# Minibinder mutations against an NAD-dependent epimerase/dehydratase

The target was an NAD-dependent epimerase/dehydratase family protein from Actinomycetota, possibly a single domain of it.

Target sequence: MRIFLAGASGVLGSRLVPLLVAAGHDVAGMTRSPAKARLLAAAGAEPVVCDAFDPDGLTTAVTAFAPELVMHQLTDLPDDPALLPEGRAANARIRREGTTNLLAAARKAGAARFIAQSVAWTMEGEGQAAKEFLEQSVLAAGGVVLRYGQFYGPGTYYPDTLPAQPRIAVDTAADRTARALELPTGVYEFVEDPAPA

Starting binder sequence: MSEEKVEERLKEILEILKELQKKNPDKDIFKMGYRIIDYHYQRYKDLGDEEFVKRIEVAKKEMEELLKENFPGFFDEEQ

In silico complex, binder last:
């Protein structure tokens, strides 16, 4: 399958690239960073240097690759979890503007499938509104919404500890996502089993 | 993908990161390199391919040393 992966250099995307390439898919990995694009190329993806907030450049890049699937794994979260409050507005912007632009690019390119990252917990204010906007927009376009629990494991905010539920091991999340490429339109919870009732 | 190809890709990632650290190391790109290398290490460890894991482990340890050198405290976690 030809897969255009937005967020290819992120915590989940950097695991998805080697998984999808090893499974025999043709992966275009999008990043804003030419240096990260070199890493994506070394990982076996076609590197695409593009900004999700540049709708014309994004549409050109997606159309040129001609994907069967556009996968939206973009986030804008800080490396240091102590900075999470400061990063919430930027992440909400990704969910609104990034989603809008990726959906438009996917439609223009004639991509048959669209999959987007969401979260399996309720937020407040702008974060919740942006989550709802992303989910509604993706579903209206006939796409798939994957609601992930809090990631844990190497390179996450919880490398050696477990976050509160809903949660999921990041390697499990990547494996499940790589097997979800043909899910029908809908919302899917990618979480570990809840605590016993 | 062949084990030889995987090893070549991991070495290329390390070479890119060693080049980049000379100018302005960006923590995000080093974290990205770590995730890719660690993914392959864990995968082949889970498959029980002990000989290939030893080869990947060389790359994984080099990556860990790059992170420690450029971002002291990167691996400091309670527990």
């Amino acid at each position: 399958m030809r897969i255009f992966l937005a967020g290819a250099s992120g915590v989940l995307g950097s695991r998805l690239v080697p998984l999808l390439v090893a499974a025999g898919h043709d992966v275009a990995g999008m990043t804003r960073s030419p240096a990260k694009a070199r890493l994506l190329a070394a990982a076996g993806a076609e590197p695409v240097v593009c900004d999700a907030f540049d709708p014309d450049g994004l549409t050109t890049a997606v159309t040129a690759f001609a994907p069967e699937l556009v996968m939206h794994q973009l986030t804008d979260l800080p490396d240091d979890p102590a900075l999470l409050p400061e990063g919430r507005a930027a992440n909400a912007r990704i969910r609104r503007e990034g989603t809008t632009n990726l959906l438009a690019a996917a439609r223009k390119a004639g991509a048959a499938r669209f999959i987007a990252q969401s979260v399996a917990w309720t937020m407040e204010g702008e974060g919740q509104a942006a989550k709802e906007f992303l989910e509604q927009s993706v579903l209206a376009a006939g796409g798939v919404v994957l609601r992930y629990g809090q990631f844990y494991g190497p390179g996450t905010y919880y490398p050696d500890t477990l976050p509160a539920q809903p949660r999921i091991a990041v390697d499990t999340a990547a494996d499940r996502t790589a097997r979800a490429l043909e899910l029908p339109t809908g919302v899917y919870e990618f979480v570990e089993d809840p605590a016993p009732a | 993908m062949s084990e030889e190809k995987v090893e070549e890709r991991l070495k290329e990632i390390l070479e890119i990161l060693k080049e980049l650290q000379k100018k302005n190391p960006d923590k995000d790109i080093f974290k990205m390199g770590y995730r890719i290398i660690d993914y392959h290490y864990q995968r082949y460890k889970d498959l029980g391919d002990e000989e290939f894991v030893k080869r990947i482990e060389v790359a994984k340890k080099e990556m860990e040393e790059l992170l420690k050198e450029n971002f002291p405290g990167f691996f400091d976690e309670e527990q």

All structures and binding effects were predicted computationally rather than measured.

## Candidate 1: p.Arg35Glu and p.Tyr39Gln

Placed in the starting design, p.Arg35Glu and p.Tyr39Gln shifted predicted binding very unfavorably. On binder helix 2, Arg35 had contacted target Val11 and Ser14, near the like-charged Arg15, while Tyr39 lay against target Pro18 and Leu19. The variant could not be positioned reliably, leaving the cause unresolved, and the starting binder remained the working design.

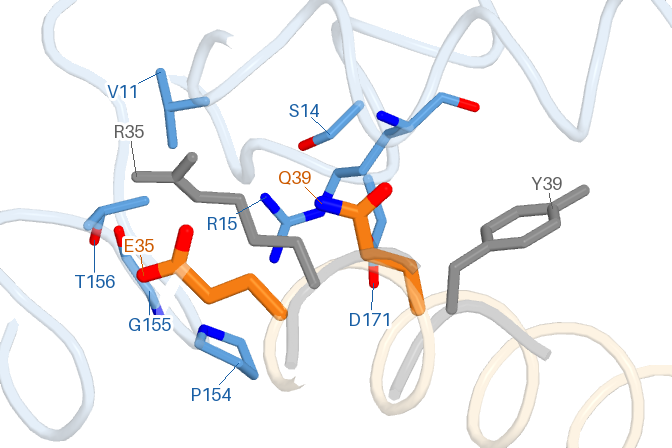
Mutations p.Arg35Glu and p.Tyr39Gln overlaid on the earlier pose near target Ser14 and Arg15, with old side chains gray, new ones orange and target residues blue. These views use one predicted model apiece and draw its polar contacts as dashes; the text counts only contacts that most of the models share.

## Candidate 2: p.Ile16Gly and p.Asp28Gln

Compared with the working design, the binder carrying p.Ile16Gly and p.Asp28Gln showed a large loss of predicted affinity. Ile16, on binder helix 1, had rested against target Arg38 and Leu39; Asp28, on helix 2, lay near the like-charged target Asp79. No dependable binding mode emerged. Glycine removes a hydrophobic side chain and destabilizes helices, which may have outweighed any relief of repulsion.

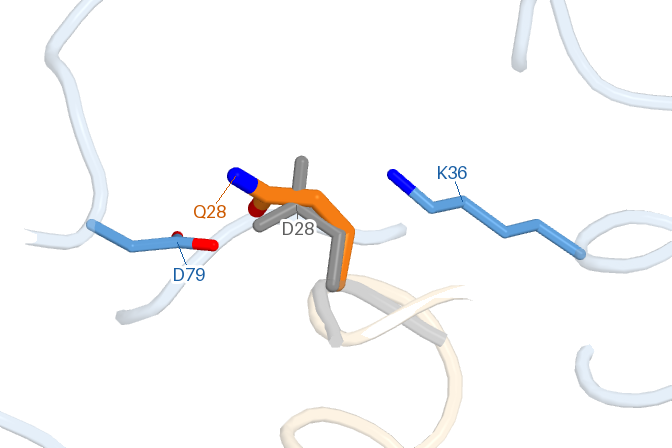
Mutation p.Asp28Gln overlaid on the earlier pose, with target Lys36 and Asp79.

## Candidate 3: p.Ile16Asp and p.Asp28Val

Predicted binding by the p.Ile16Asp and p.Asp28Val variant trailed far behind that of the working design. Its placement was again uncertain. Although aspartate could in principle pair with target Arg38, it would replace a hydrophobic contact with target Leu39, plausibly a poor exchange. The effect of binder Val28 could not be separated.

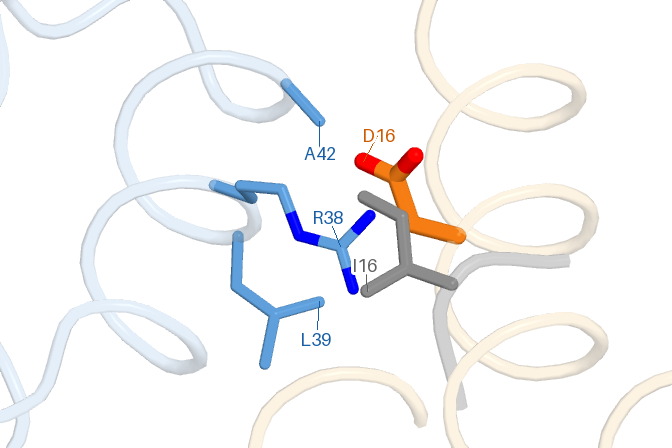
Mutation p.Ile16Asp with target Arg38, Leu39 and Ala42.

## Candidate 4: p.Met32Phe and p.Arg43Tyr

According to the prediction, the p.Met32Phe and p.Arg43Tyr variant bound better than the working design, and it was carried forward. On binder helix 2, Phe32 kept methionine's contacts with target Ser9, Lys36, Leu39 and Leu40 and added Ser14, suggesting that a rigid ring filled this site more fully. Neither residue at binder position 43 touched the target consistently, though its contribution was not isolated. Binder Tyr39 and His40 gained contacts with target Arg15 and Pro18, respectively, while binder Ile13 and Ile29 lost theirs with target Leu39.

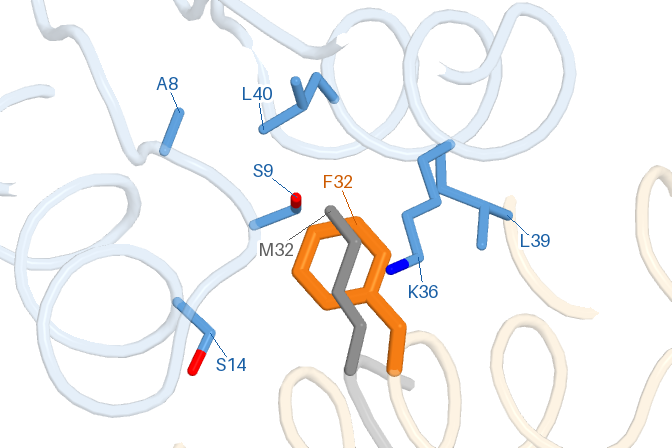
Mutation p.Met32Phe with target Ser9, Ser14, Lys36, Leu39 and Leu40.

## Candidate 5: p.Leu20Ala and p.Ile29Glu

With p.Leu20Ala and p.Ile29Glu in place, the target was predicted to be engaged far worse than by the working design. On binder helix 1, Ala20 lost leucine's marginal contact with target Ala35 and Arg38. On helix 2, Ile29 had sat against target Ala35 and Lys36, whereas Glu29 only grazed Ala35 and Leu39. Binder Arg35 also lost a hydrogen bond to the target Ser9 backbone. Reduced hydrophobic cover was a plausible cause.

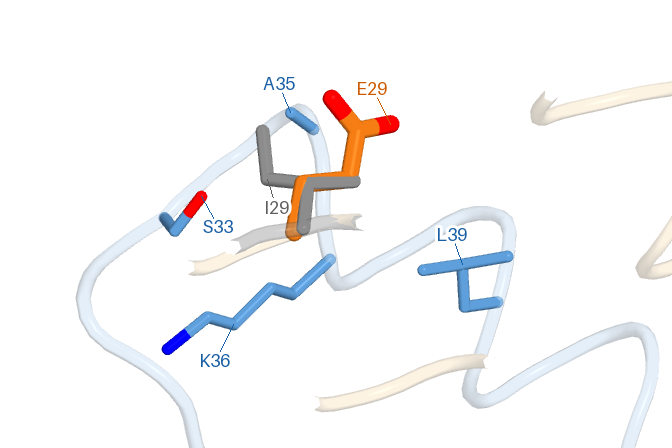
Mutation p.Ile29Glu with target Ala35, Lys36 and Leu39.

## Candidate 6: p.Ile13Leu and p.Ile16Asp

Introducing p.Ile13Leu and p.Ile16Asp into the working design shifted modelled binding sharply for the worse. No reliable complex was obtained. Binder Ile13 had only brushed target Leu39 and Ala42, and its replacement was conservative. Losing binder Ile16, as in candidates 2 and 3, seemed the likelier cause, although that mutation was never tested alone.

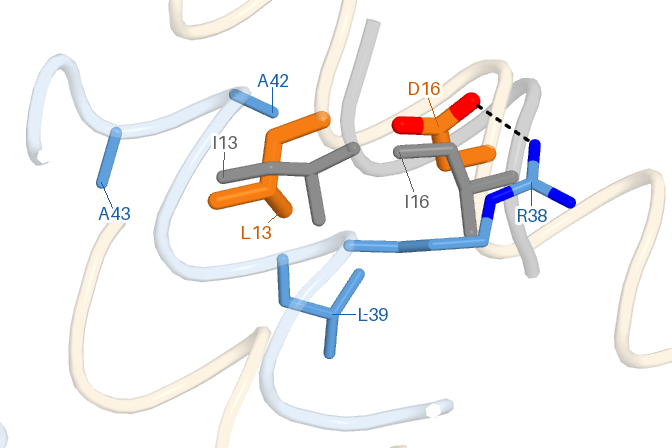
Mutations p.Ile13Leu and p.Ile16Asp with target Arg38, Leu39, Ala42 and Ala43.

## Candidate 7: p.Arg35Asn and p.Tyr39Glu

Relative to the working design, the binder carrying p.Arg35Asn and p.Tyr39Glu gained predicted affinity, and both mutations were retained. Binder Asn35 hydrogen-bonded to target Ser14, replacing arginine's bond to the Ser9 backbone. Binder Glu39 kept tyrosine's contacts with target Arg15, Pro18 and Leu19 and formed a salt bridge with Arg15, despite the nearby target Asp171. Binder Lys31 also hydrogen-bonded to the target Gly155 backbone, and binder Tyr34 reached target Pro154. Better polar pairing around target Ser14 and Arg15 may explain the gain.

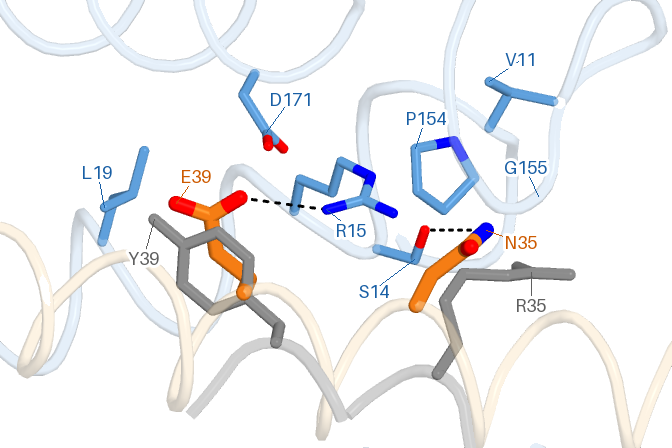
Mutations p.Arg35Asn and p.Tyr39Glu with target Ser14, Arg15, Leu19 and Asp171.

## Candidate 8: p.Asp38Asn and p.Tyr43Gly

Computed binding by the p.Asp38Asn and p.Tyr43Gly variant fell far short of the working design's. On binder helix 2, Asp38 had formed a salt bridge with target Arg15, and Tyr43 had come to rest against target Ala22. Neither replacement held a contact, and binder Glu39 lost its own bridge to Arg15. Lost charge pairing, lost packing and a helix loosened by glycine could each have contributed.

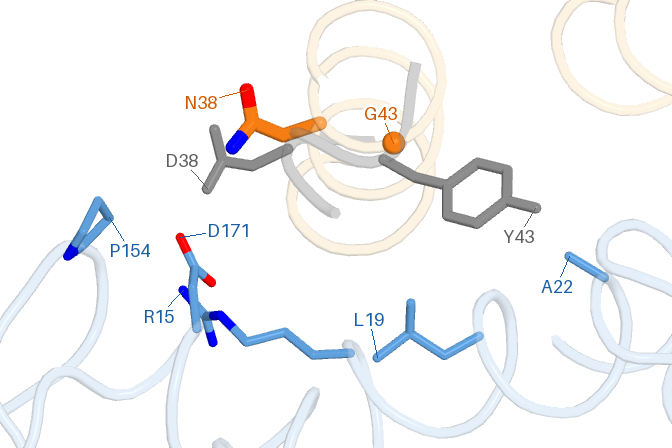
Mutations p.Asp38Asn and p.Tyr43Gly with target Arg15, Leu19 and Ala22.

## Candidate 9: p.Asn35Gln and p.Glu39Thr

The p.Asn35Gln and p.Glu39Thr variant was predicted to bind better than the working design, which it replaced. The longer binder Gln35 touched target Ser14 and Arg15, with its hydrogen bond moving to Arg15. Binder Thr39 still contacted target Arg15, Pro18 and Leu19, but without glutamate's salt bridge or its like-charge approach to target Asp171. Binder Arg9 and Ile36 gained contacts with target Gly44 and Leu39, respectively. The bridge from binder Asp38 to target Arg15 also disappeared, as did the hydrogen bond to target Gly155, suggesting that neutral contacts could serve here in place of ion pairs.

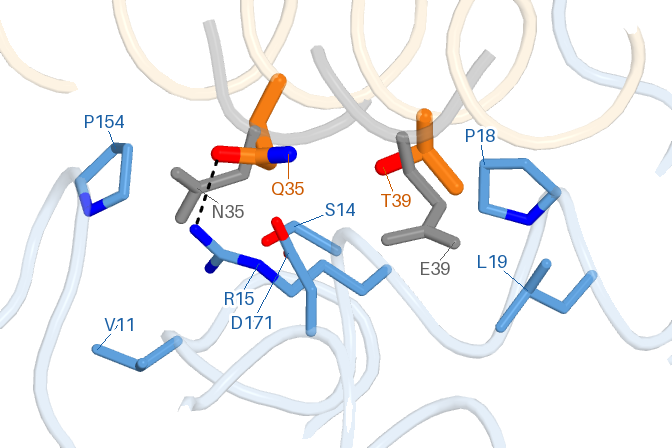
Mutations p.Asn35Gln and p.Glu39Thr with target Ser14, Arg15, Pro18 and Leu19.

## Candidate 10: p.Glu12Lys and p.Phe32Lys

With p.Glu12Lys and p.Phe32Lys in place, modelled engagement of the target was much poorer than with the working design. Position 12, on binder helix 1, stayed in contact with target Ala42. Binder Lys32, however, reached only target Ser9 and Gly10, giving up phenylalanine's contacts with Ser14, Lys36, Leu39 and Leu40. Binder Ile36 also lost target Leu39. A positive charge probably suited this leucine-lined site beside target Lys36 poorly.

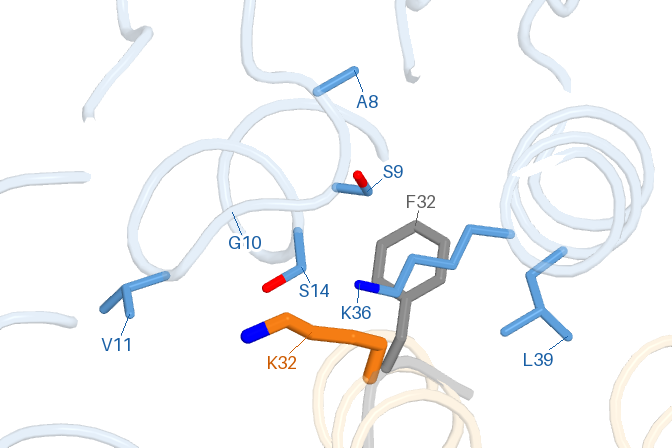
Mutation p.Phe32Lys with target Ser9, Gly10, Lys36 and Leu39.

## Candidate 11: p.Leu20Phe and p.Gln42Arg

Placed in the working design, p.Leu20Phe and p.Gln42Arg left predicted binding about where it was, and were not kept. Binder Phe20 made firmer contact with target Ala35 than leucine had. On binder helix 2, Arg42 formed salt bridges with target Asp171 and Asp175, where glutamine had made no lasting contact. These added interactions did not account for the flat result.

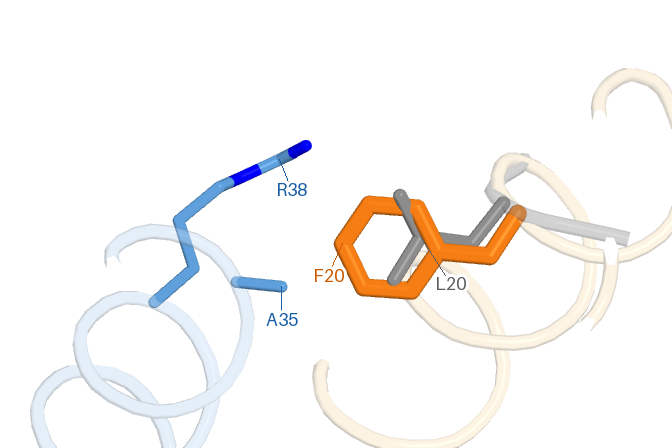
Mutation p.Leu20Phe with target Ala35 and Arg38.

## Candidate 12: p.Gln42Arg and p.Val53Ala

Compared with the working design, the binder carrying p.Gln42Arg and p.Val53Ala showed essentially no change in predicted affinity and was set aside. Binder Arg42 again bridged to target Asp171 and Asp175, while position 53, on binder helix 3, made no stable contact before or after. The cost of shedding water may have offset these ion pairs.

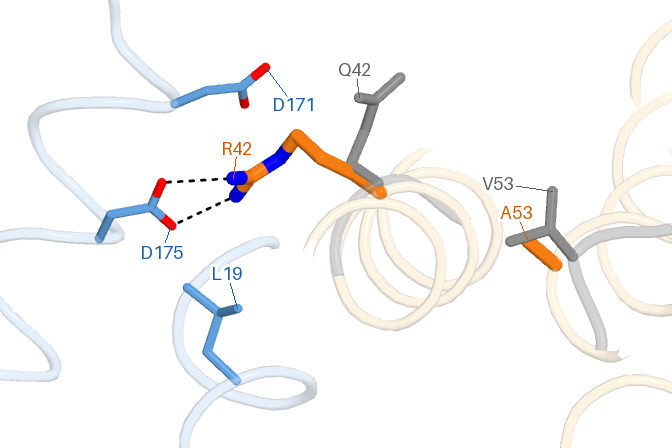
Mutations p.Gln42Arg and p.Val53Ala with target Leu19, Asp171 and Asp175.

## Candidate 13: p.Gln35Arg and p.His40Phe

Predicted binding by the p.Gln35Arg and p.His40Phe variant resembled that of the working design, which was kept. Binder Arg35 reached target Pro154 but exchanged glutamine's hydrogen bond to target Arg15 for a like-charge approach. On the same helix, Phe40 extended histidine's contact with target Pro18 to Ala22 and Ala43. Added packing and poorer electrostatics may have cancelled out.

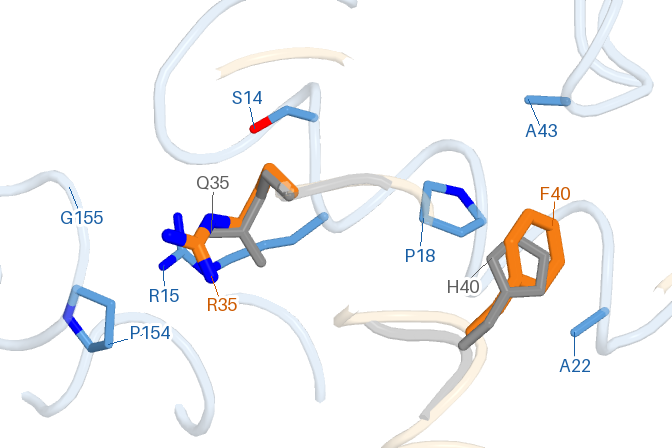
Mutations p.Gln35Arg and p.His40Phe with target Arg15, Pro18, Ala22 and Ala43.

## Candidate 14: p.Leu17Thr and p.Gln35Glu

According to the prediction, the p.Leu17Thr and p.Gln35Glu variant bound worse than the working design. On binder helix 1, the smaller, more polar Thr17 kept only a trace of leucine's contact with target Leu39. Binder Glu35 hydrogen-bonded to target Ser14 and formed a salt bridge with Arg15, and binder Lys31 regained its bond to target Gly155. These polar gains apparently did not offset the weaker hydrophobic contact, although a cost from glutamate itself remained possible.

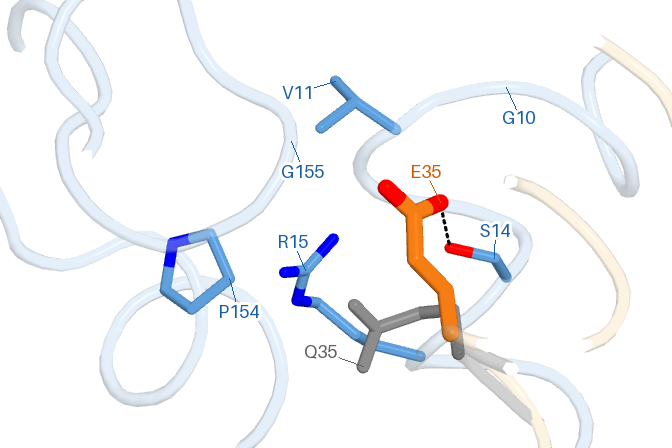
Mutation p.Gln35Glu with target Ser14, Arg15 and Gly155.

## Candidate 15: p.Arg9Tyr and p.Phe32Leu

With p.Arg9Tyr and p.Phe32Leu in place, the target was expected to be engaged less well than by the working design. On binder helix 1, Tyr9 added target Ala43 to arginine's contacts with Ala42 and Gly44. Binder Leu32 kept most of phenylalanine's contacts but no longer reached target Leu40. Incomplete filling of this site was a plausible cause, even though binder Ile29 regained target Leu39.

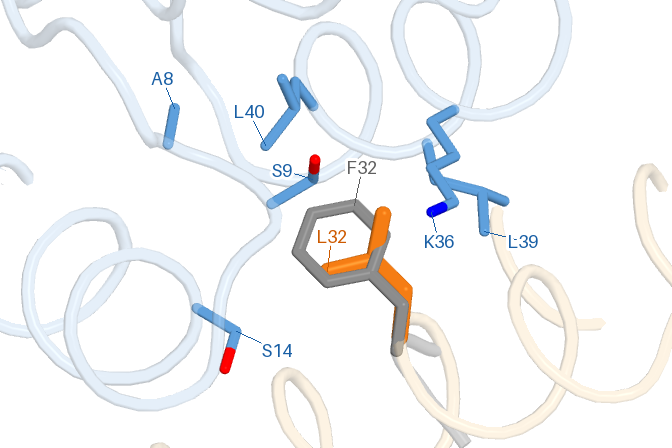
Mutation p.Phe32Leu with target Ser9, Lys36, Leu39 and Leu40.

## Candidate 16: p.Asp28Ser and p.Ile36Leu

Introducing p.Asp28Ser and p.Ile36Leu left computed binding near that of the working design, and neither was retained. Binder Ser28 replaced aspartate's salt bridge to target Lys36 with a hydrogen bond. On the same helix, Leu36 preserved isoleucine's contacts with target Pro18, Leu39 and Ala43 and added Ser14. Both mutations largely conserved the existing interactions, consistent with the outcome.

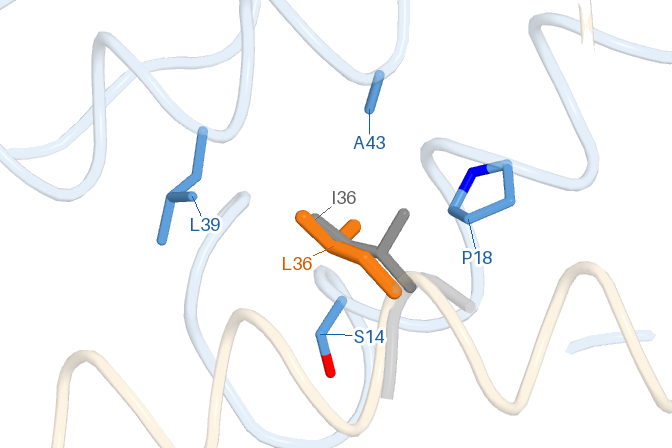
Mutation p.Ile36Leu with target Ser14, Pro18, Leu39 and Ala43.

## Final design and target preferences

Candidate 9 was the best design overall, with a confidently modelled interface and much better predicted binding than the starting binder. Its net mutations were p.Met32Phe, p.Arg35Gln, p.Tyr39Thr and p.Arg43Tyr.

Final binder sequence: MSEEKVEERLKEILEILKELQKKNPDKDIFKFGYQIIDTHYQYYKDLGDEEFVKRIEVAKKEMEELLKENFPGFFDEEQ

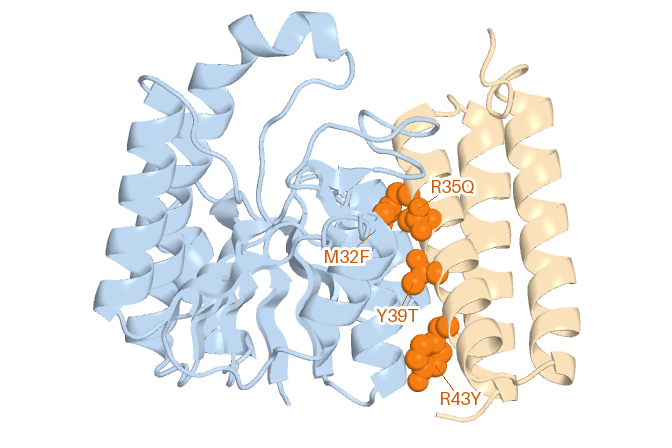
The final complex, with the target pale blue, the binder pale orange and side chains differing from the start as orange spheres.

Because mutations came in pairs, preferences at single positions remained inferences. The predictions favored hydrophobic cover around target Leu39 and its neighbors, supplied by binder Ile16, Leu17, Ile29 and Ile36 (or Leu36), with an aromatic Phe32 reaching target Leu40. Around target Ser14, Arg15, Pro18 and Leu19, they favored neutral polar side chains, namely binder Gln35 and Thr39, with Tyr43 lying against target Leu19 and Ala22. Added salt bridges to target Asp171 and Asp175 brought no evident benefit. The predictions argued against glycine in the contacting helices, against charged or small polar residues at binder positions 16, 17 and 29, and against lysine or leucine in place of Phe32.